# A nanobody against a winged helix-turn-helix regulator

The target is a winged helix-turn-helix transcriptional regulator from Eubacteriales.

Target sequence: MVIIYHLSESHVLRFSELKRKMPQITEANLTKELRTLEAYGLIHWEVYREVPPRVEYSLTSIGTKFIPVLEAFETWALEYEAAQIESQS

Starting nanobody, numbered sequentially along the chain: QVQLQESGGGLVQAGGSLRLSCKASGIISSANLMTWYRQAPGKERELVALIFDNGRTETVDSVKGRFTISRDNVQNTVYLEMNNLKPEDTAVYYCNALILSTDEDYWGQGTQVTVSS

Computed backbone of the complex, before any changes:
């Protein structure tokens, strides 16, 4: 899901730019995550017919709409965690 | 460093078929894009077909259904199967390898395809 936040922030990124933003991820794992997100229809990649070619990744319309859902879940998760800590103290 | 060598070009009559090969030597990362381009005399080099290291492909509309791109990752070779060739397909065909992690690309020397009417 970190990939989705990077794409929402930057709008369009190349593989190398995503790799730099996520320095601990391997090329193999970054490739796998991008394929998964594309298979779910959350991202799109485009090959620009330049010489040499350029490949860029971006959110789809539904991928952009997924951001508020992720933010809502993160808010709930923080509230849940806080409630668990308070019940233990 | 990657080096590319194209082969399989030649002279063919319209309606004929050719299979181009692009053999890569050197280390290619797991995230790469292999592309066939062509350049006709007096024209700009244009993309024809591409294939990712995972086998995903795209072809331009002008050759869709006639050209098929494929790859053999064991032999580090990319193929362009060209069927129902037309005189407008006459060009020098170039192979390009793009390494996605570095944005570095490499070109072959090209192979001539000539389609006579």
């Amino acid at each position: 899901m970190v990939i989705i936040y990077h794409l929402s922030e930057s709008h369009v990124l190349r593989f190398s730019e995503l790799k730099r933003k996520m320095p601990q991820i391997t090329e193999a794992n970054l490739t796998k995550e991008l394929r998964t997100l594309e298979a779910y229809g959350l991202i799109h990649w485009e090959v620009y017919r330049e010489v040499p070619p350029r490949v860029e990744y971006s959110l789809t319309s539904i991928g952009t709409k997924f951001i508020p859902v992720l933010e809502a879940f993160e808010t709930w998760a923080l509230e849940y965690e806080a409630a668990q800590i308070e019940s233990q103290s | 460093q990657v080096q590319l060598q194209e082969s399989g070009g030649g002279l063919v009559q319209a309606g004929g078929s050719l299979r181009l090969s692009c053999k890569a030597s050197g280390i290619i990362s797991s995230a790469n894009l292999m592309t066939w381009y062509r350049q006709a005399p007096g024209k700009e080099r244009e993309l024809v077909a591409l294939i990712f290291d995972n086998g995903r492909t795209e072809t331009v509309d002008s050759v869709k259904g006639r050209f098929t791109i494929s790859r053999d990752n064991v032999q580090n070779t990319v193929y362009l199967e060209m069927n129902n060739l037309k005189p407008e397909d006459t060009a020098v065909y170039y192979c390009n390898a793009l390494i996605l992690s570095t944005d570095e690309d490499y070109w072959g020397q090209g192979t001539q395809v000539t389609v006579s009417s």

Every structure and outcome here is a computed prediction, and none has been measured in the laboratory.

## CDR2, CDR3 and the target's charged residues

The first step changed the binder's Leu50 to Val in CDR2 and Asp103 to Arg in CDR3. Predicted binding was far weaker. Leu50 had rested on the target's Val47, while Asp103 had formed a salt bridge with its Arg14 and a hydrogen bond with its Ser16. The variant could not be placed reliably. Arginine facing arginine may well have been repulsive, though the shorter valine could also have contributed.

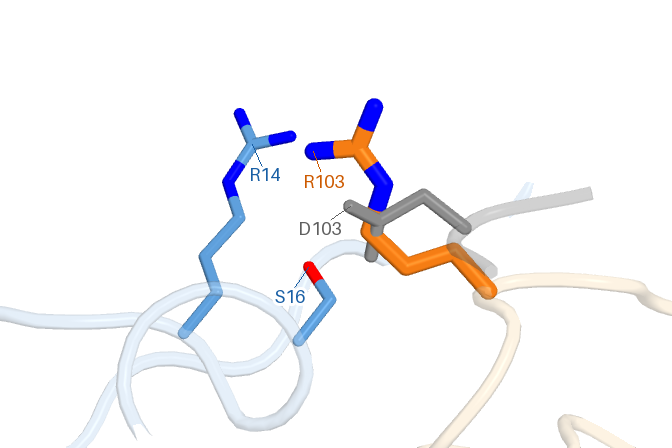
Asp103 to Arg near the target's Arg14 and Ser16, with the old side chain gray, the new one orange and target residues blue. Dashes in these pictures mark polar contacts in a single prediction; a bond that most other predictions lack is treated as absent in the text.

Next came Asp53 to Gln and Asn54 to Gln, both in CDR2, and predicted binding was essentially unchanged. Position 53 gave up its salt bridge to Arg35 on a target helix, and Gln54 only grazed Thr31 and Arg35. A new hydrogen bond from the binder's Ser29 to the target's Glu27 may have compensated. The starting design remained the running best.

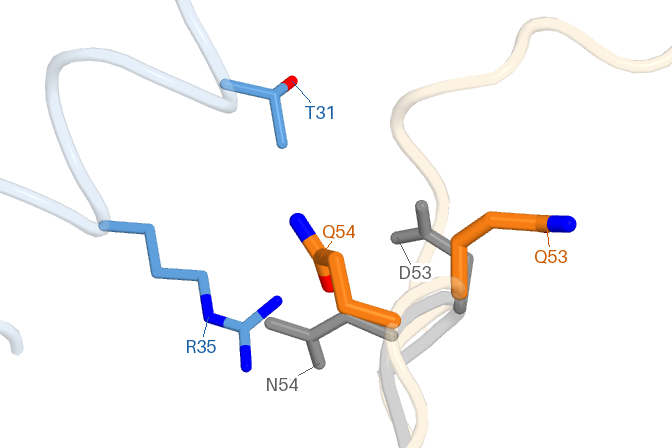
Asp53 to Gln and Asn54 to Gln, with the target's Thr31 and Arg35.

Step three combined Arg56 to Val in CDR2 with Asp103 to Glu, giving a much poorer predicted binder. No dependable pose emerged. Arg56 had paired with the target's Glu38 and lain against its Trp45, and valine offers neither the charge nor the reach for that. Glu103 kept its charge, but the extra length may have spoiled the fit with the target's Arg14 and Ser16.

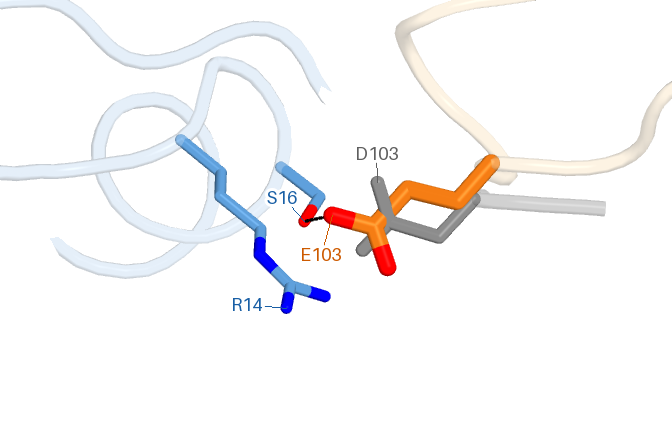
Asp103 to Glu, with the target's Arg14 and Ser16.

With Asn54 to Asp in CDR2 and Asp105 to Asn in CDR3, computed binding went up. Asp54 still lay against the target's Arg35 and now added a salt bridge, a natural match for that positive side chain. Position 105 stayed on the target's Pro52 without its charge, and the binder's Glu58 gained a salt bridge to the target's Arg49. The added charge pairing plausibly helped, and both mutations entered the running best.

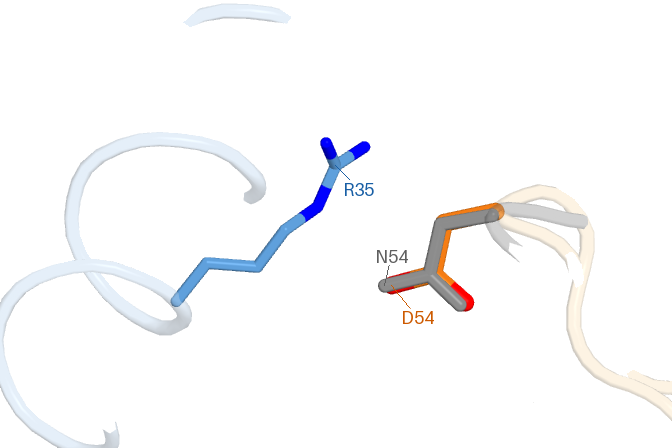
Asn54 to Asp, with the target's Arg35.

## The packing surface and its edges

Step five changed Phe52 to Ala in CDR2 and Ser101 to Leu in CDR3. Predicted binding improved, and both were carried forward. Phe52 had covered Trp45, Val47 and Val55 on the target's strands, whereas alanine touched only Trp45. Ser101 had contacted the target's Phe15 and hydrogen-bonded to its Glu27. Leucine instead lay against Lys19 and Glu27, whose side chains offer nonpolar stems.

The backbone of the binder's Ala31 also gained a hydrogen bond to Glu27. Removing the large ring may have let the nanobody settle differently, but neither mutation was tried alone.

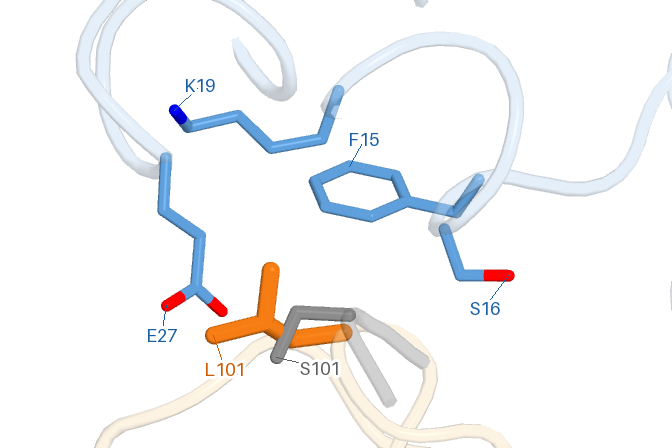
Ser101 to Leu, with the target's Phe15, Ser16, Lys19 and Glu27.

Glu58 to Leu in CDR2, together with Asn105 to Lys, made predicted binding weaker. The salt bridge to the target's Arg49 vanished, and leucine, with no polar group to offer, scarcely reached it. Lys105 still sat on the target's Pro52. Elsewhere, the binder's Leu33, Arg45 and Asn96 lost their packing against Val47, Val51 and Pro53, respectively, suggesting a broader loosening along the target's strand and loop.

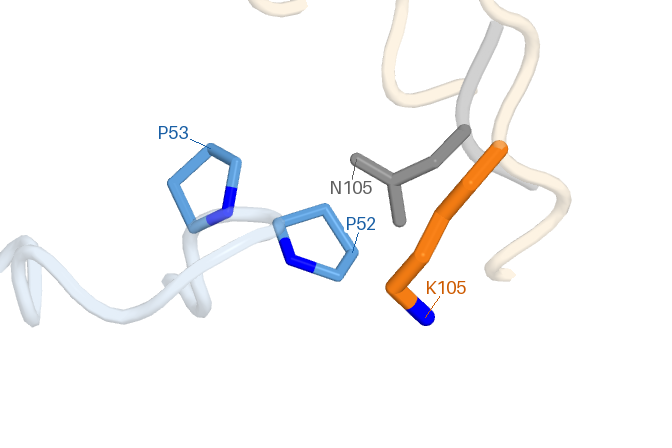
Asn105 to Lys, with the target's Pro52 and Pro53.

Step seven brought Leu33 to Met and Thr35 to Asn in CDR1, plus Leu100 to Gly in CDR3. Computed binding fell sharply. Met33 kept the target's Trp45 and Val47 and added Val55, while position 35 remained at the fringe of the target's Pro53.

Gly100 preserved a backbone hydrogen bond with the target's Ser16 but lost leucine's packing on Phe15 and Val55. The binder's Asp103 also lost its salt bridge to Arg14. An emptied, more flexible CDR3 is a plausible explanation, although the other mutations cannot be excluded.

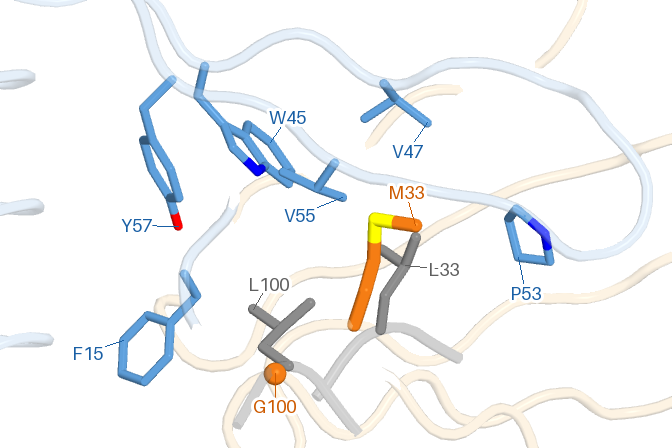
Leu33 to Met and Leu100 to Gly, with target residues including Phe15, Trp45, Val47 and Val55.

Asn32 to Gln and Thr35 to Val, both in CDR1, left predicted binding about where it was. Neither residue at 32 held a lasting contact, and valine, similar in shape to threonine, only brushed the target's Pro53 as before. A close approach between like charges, the binder's Arg56 and the target's Arg35, disappeared without evident benefit. The pair was not kept.

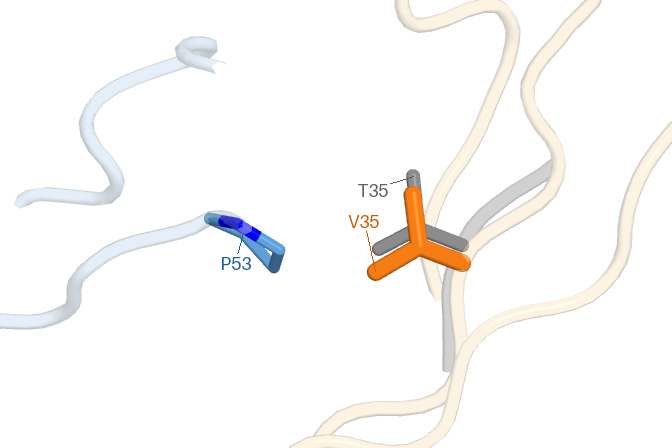
Thr35 to Val, with the target's Pro53.

Step nine stayed in CDR1 with Ile28 to Thr and Asn32 to Gln. Again, predicted binding hardly moved. Neither position engaged the target consistently before or after, which probably explains the tolerance. The design from step five remained the running best.

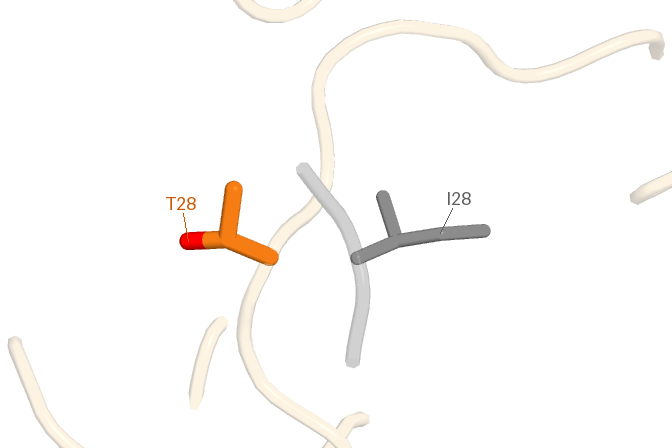
Ile28 to Thr, with the old binder laid onto the new pose and no target residue near enough to draw.

## Around the target's strands and loops

The tenth step changed Asp103 to His and Asn105 to Gly in CDR3, and predicted binding was greatly reduced. The variant had no convincing placement. Histidine lacks the negative charge that had paired with the target's Arg14, and glycine has no side chain to lay on its Pro52. Every replacement of Asp103 had now accompanied a large loss, though always alongside another mutation.

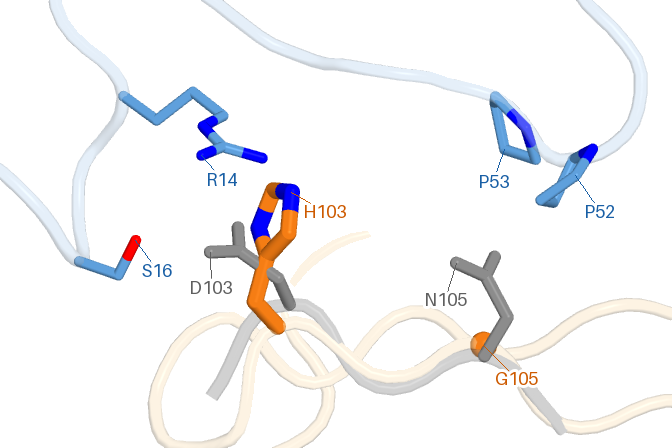
Asp103 to His and Asn105 to Gly, laid onto the earlier design's pose, with the target's Arg14, Ser16, Pro52 and Pro53.

Asn96 to Arg and Leu98 to Ile, also in CDR3, produced a far poorer predicted binder. Asn96 had lain against the target's Pro53 and Leu98 against its Val55, and the variant's pose was too uncertain to interpret. A long, charged arginine may not fit beside that proline, and isoleucine's branch near the backbone could have altered the packing.

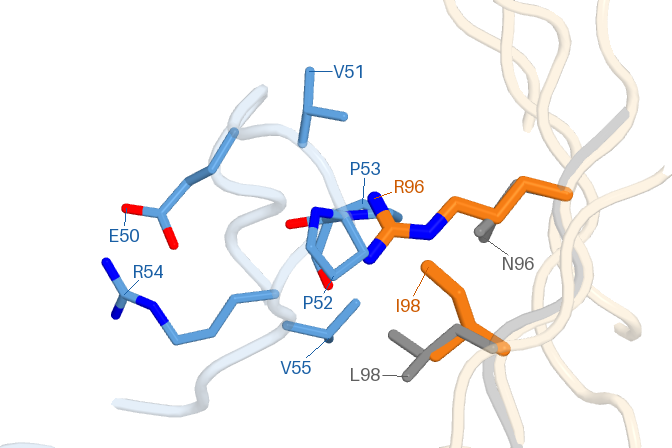
Asn96 to Arg and Leu98 to Ile, laid onto the earlier design's pose, with the target's Glu50 through Val55.

After Leu33 to Gly in CDR1 and Asn105 to Gln in CDR3, computed binding dropped steeply. Once more there was no trustworthy pose. Leu33 had covered the target's Trp45 and Val47, so glycine would presumably leave that hydrophobic patch bare. Lengthening the amide beside the target's Pro52 looks milder, but its effect was not separated.

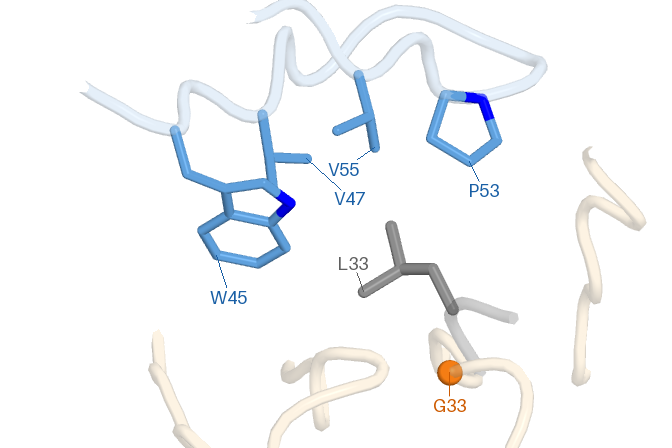
Leu33 to Gly, laid onto the earlier design's pose, with the target's Trp45, Val47, Pro53 and Val55.

Step thirteen paired Thr35 to Val in CDR1 with Glu58 to Gln in CDR2. Predicted binding was stronger, and both joined the running best. Val35 remained marginal to the target's Pro53, while Gln58 replaced the salt bridge to its Arg49 with a hydrogen bond. Unlike the earlier leucine, glutamine could still act as a polar partner. Val35 had been part of a neutral pair in step eight, which points tentatively to Gln58, but the contacts do not explain why a neutral partner would be preferable.

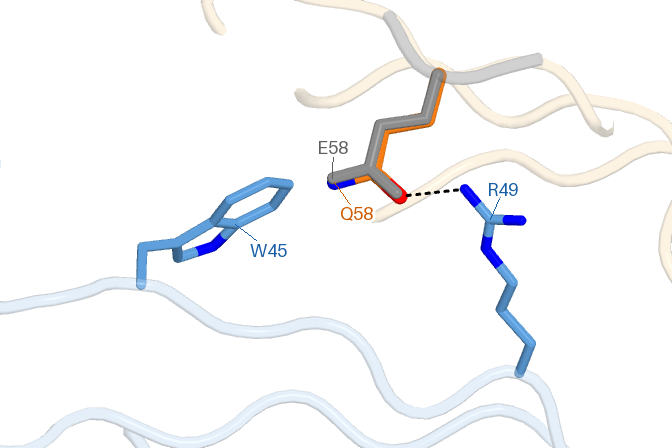
Glu58 to Gln, with the target's Trp45 and Arg49.

## CDR1 and its neighbors along the helices and strands

Ala31 to Ile and Asn32 to Gln, both in CDR1, reduced predicted binding. Ile31 retained alanine's contacts with the target's Phe15 and Glu27 and also reached Thr31, while Gln32 stayed unengaged. However, the binder's Ser29 and Ser30 lost their hydrogen bonds to Glu27, and its Asp53 lost the salt bridge to Arg35. Since Gln32 had been tolerated earlier, the bulkier isoleucine may have displaced these neighbors.

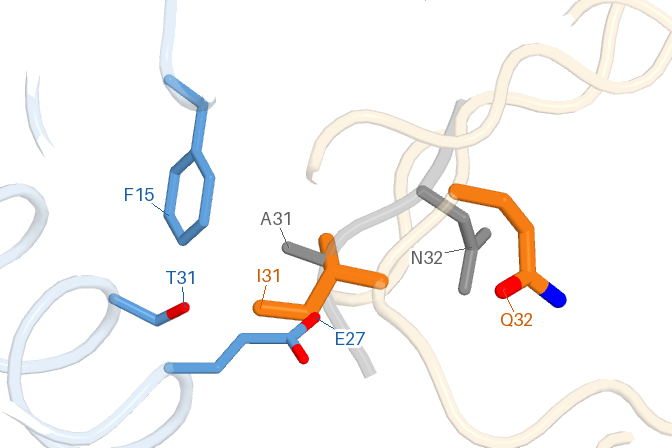
Ala31 to Ile and Asn32 to Gln, with the target's Phe15, Glu27 and Thr31.

Step fifteen combined Ile28 to Thr and Asn32 to Gln in CDR1 with Leu100 to Thr in CDR3. This was a better predicted binder and became the running best. Thr28 stayed clear of the target, but Gln32 now packed against its Val55. Thr100 kept the target's Phe15, traded Val55 for Glu27, and gave up the backbone hydrogen bond with Ser16.

Nearby, the binder's Leu98 gained packing on Arg54 and Val55, and Asp103 bonded to the Phe15 backbone, while Ala31 lost its contacts. The CDR1 pair had been neutral on an earlier design, so threonine may have enabled this rearrangement, making room while preserving packing that glycine could not.

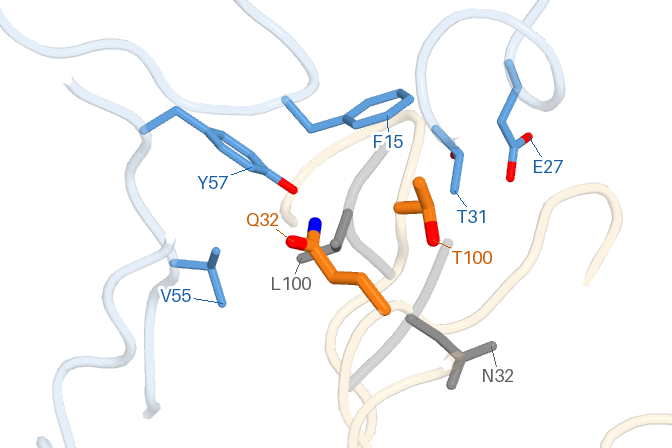
Leu100 to Thr and Asn32 to Gln, with target residues including Phe15, Glu27 and Val55.

Next were Ser29 to Glu in CDR1, Asp54 to Glu in CDR2 and Asn105 to Arg in CDR3. Predicted binding was much weaker, and no pose could be trusted. Ser29 and Asp54 had by now been only skimming the target's Glu27 and Arg35, respectively, but Glu29 could have brought like charges together. Asn105 had rested on the target's Pro52 and hydrogen-bonded to the Pro53 backbone, a compact arrangement that arginine might not reproduce.

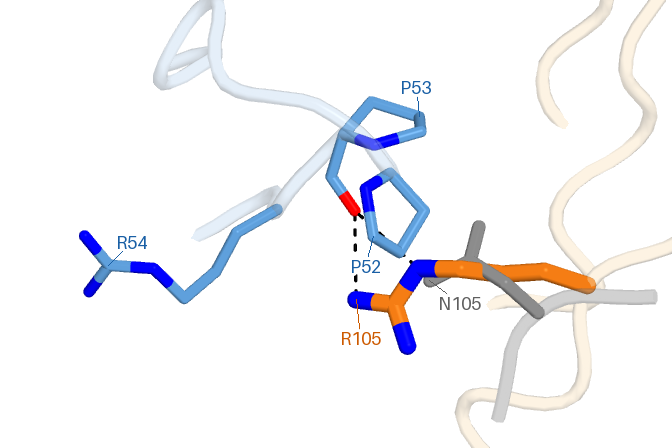
Asn105 to Arg, with the target's Pro52, Pro53 and Arg54.

Gln32 to Trp in CDR1 and Gln58 to Glu in CDR2 sent computed binding far down. Glu58 restored the salt bridge to the target's Arg49, but Trp32 lost Val55 and found no stable replacement. The binder's Leu98, Thr100 and Asp103 lost contacts with Arg54, Glu27 and the Phe15 backbone, despite some new packing elsewhere. Because Glu58 had been present in earlier running bests, the large ring is the likelier disruption, though the reversal may have contributed.

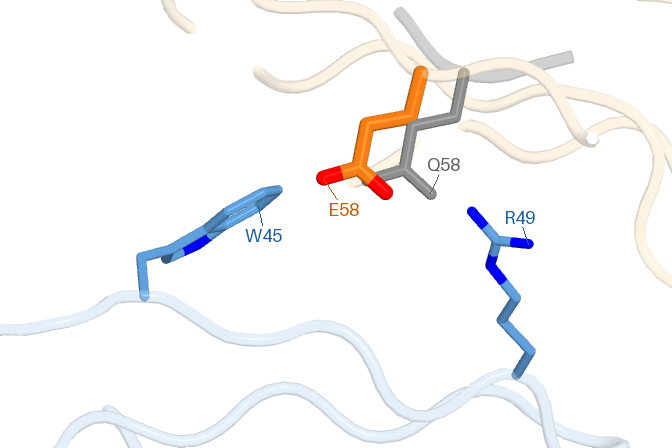
Gln58 to Glu, with the target's Trp45 and Arg49.

## The interface as a whole

The overall best came from step fifteen, a far better predicted binder than the start, with a confidently modelled interface. It carried Ile28 to Thr, Asn32 to Gln, Thr35 to Val, Phe52 to Ala, Asn54 to Asp, Glu58 to Gln, Leu100 to Thr, Ser101 to Leu and Asp105 to Asn.

Final sequence: QVQLQESGGGLVQAGGSLRLSCKASGITSSAQLMVWYRQAPGKERELVALIADDGRTQTVDSVKGRFTISRDNVQNTVYLEMNNLKPEDTAVYYCNALITLTDENYWGQGTQVTVSS

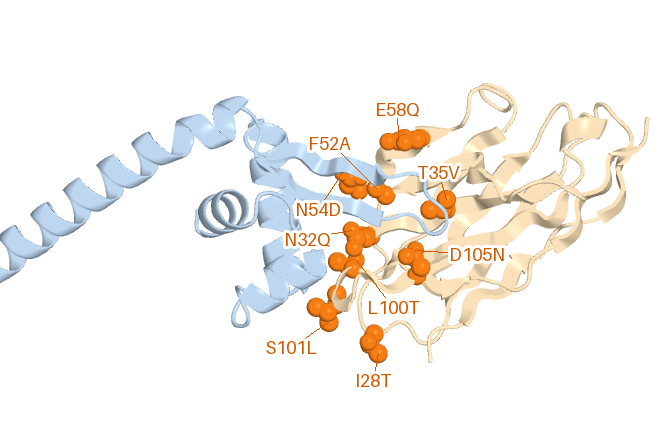
The final complex, with the target pale blue, the binder pale orange and side chains that differ from the start as orange spheres.

The predictions favored nonpolar cover for the target's Trp45, Val47 and Val55, supplied by the binder's Leu33, Leu50, Leu98 and a small Ala52, with Gln32 alongside. The target's Val51, Pro52 and Pro53 were held by the framework aromatics Tyr37 and Trp107 and the short amides Asn96 and Asn105. At the target's Phe15, Lys19 and Glu27, the favored arrangement was a compact Thr100 beside Leu101, with Ser30 hydrogen-bonding to Glu27.

Around this packing, the predictions favored the binder's Asp103 facing Arg14 and Ser16, Asp53 facing Arg35, Arg56 facing Glu38, and a polar Gln58 facing Arg49. Of these, Asp103 appeared especially worth preserving, while the Asp53 salt bridge seemed replaceable.

Because the mutations came in groups, the warnings are inferences. The predictions argued against replacing Asp103 or Arg56, putting glycine at 33 or 100, adding large side chains at 31 or 32, and placing long positive residues at 96 or 105.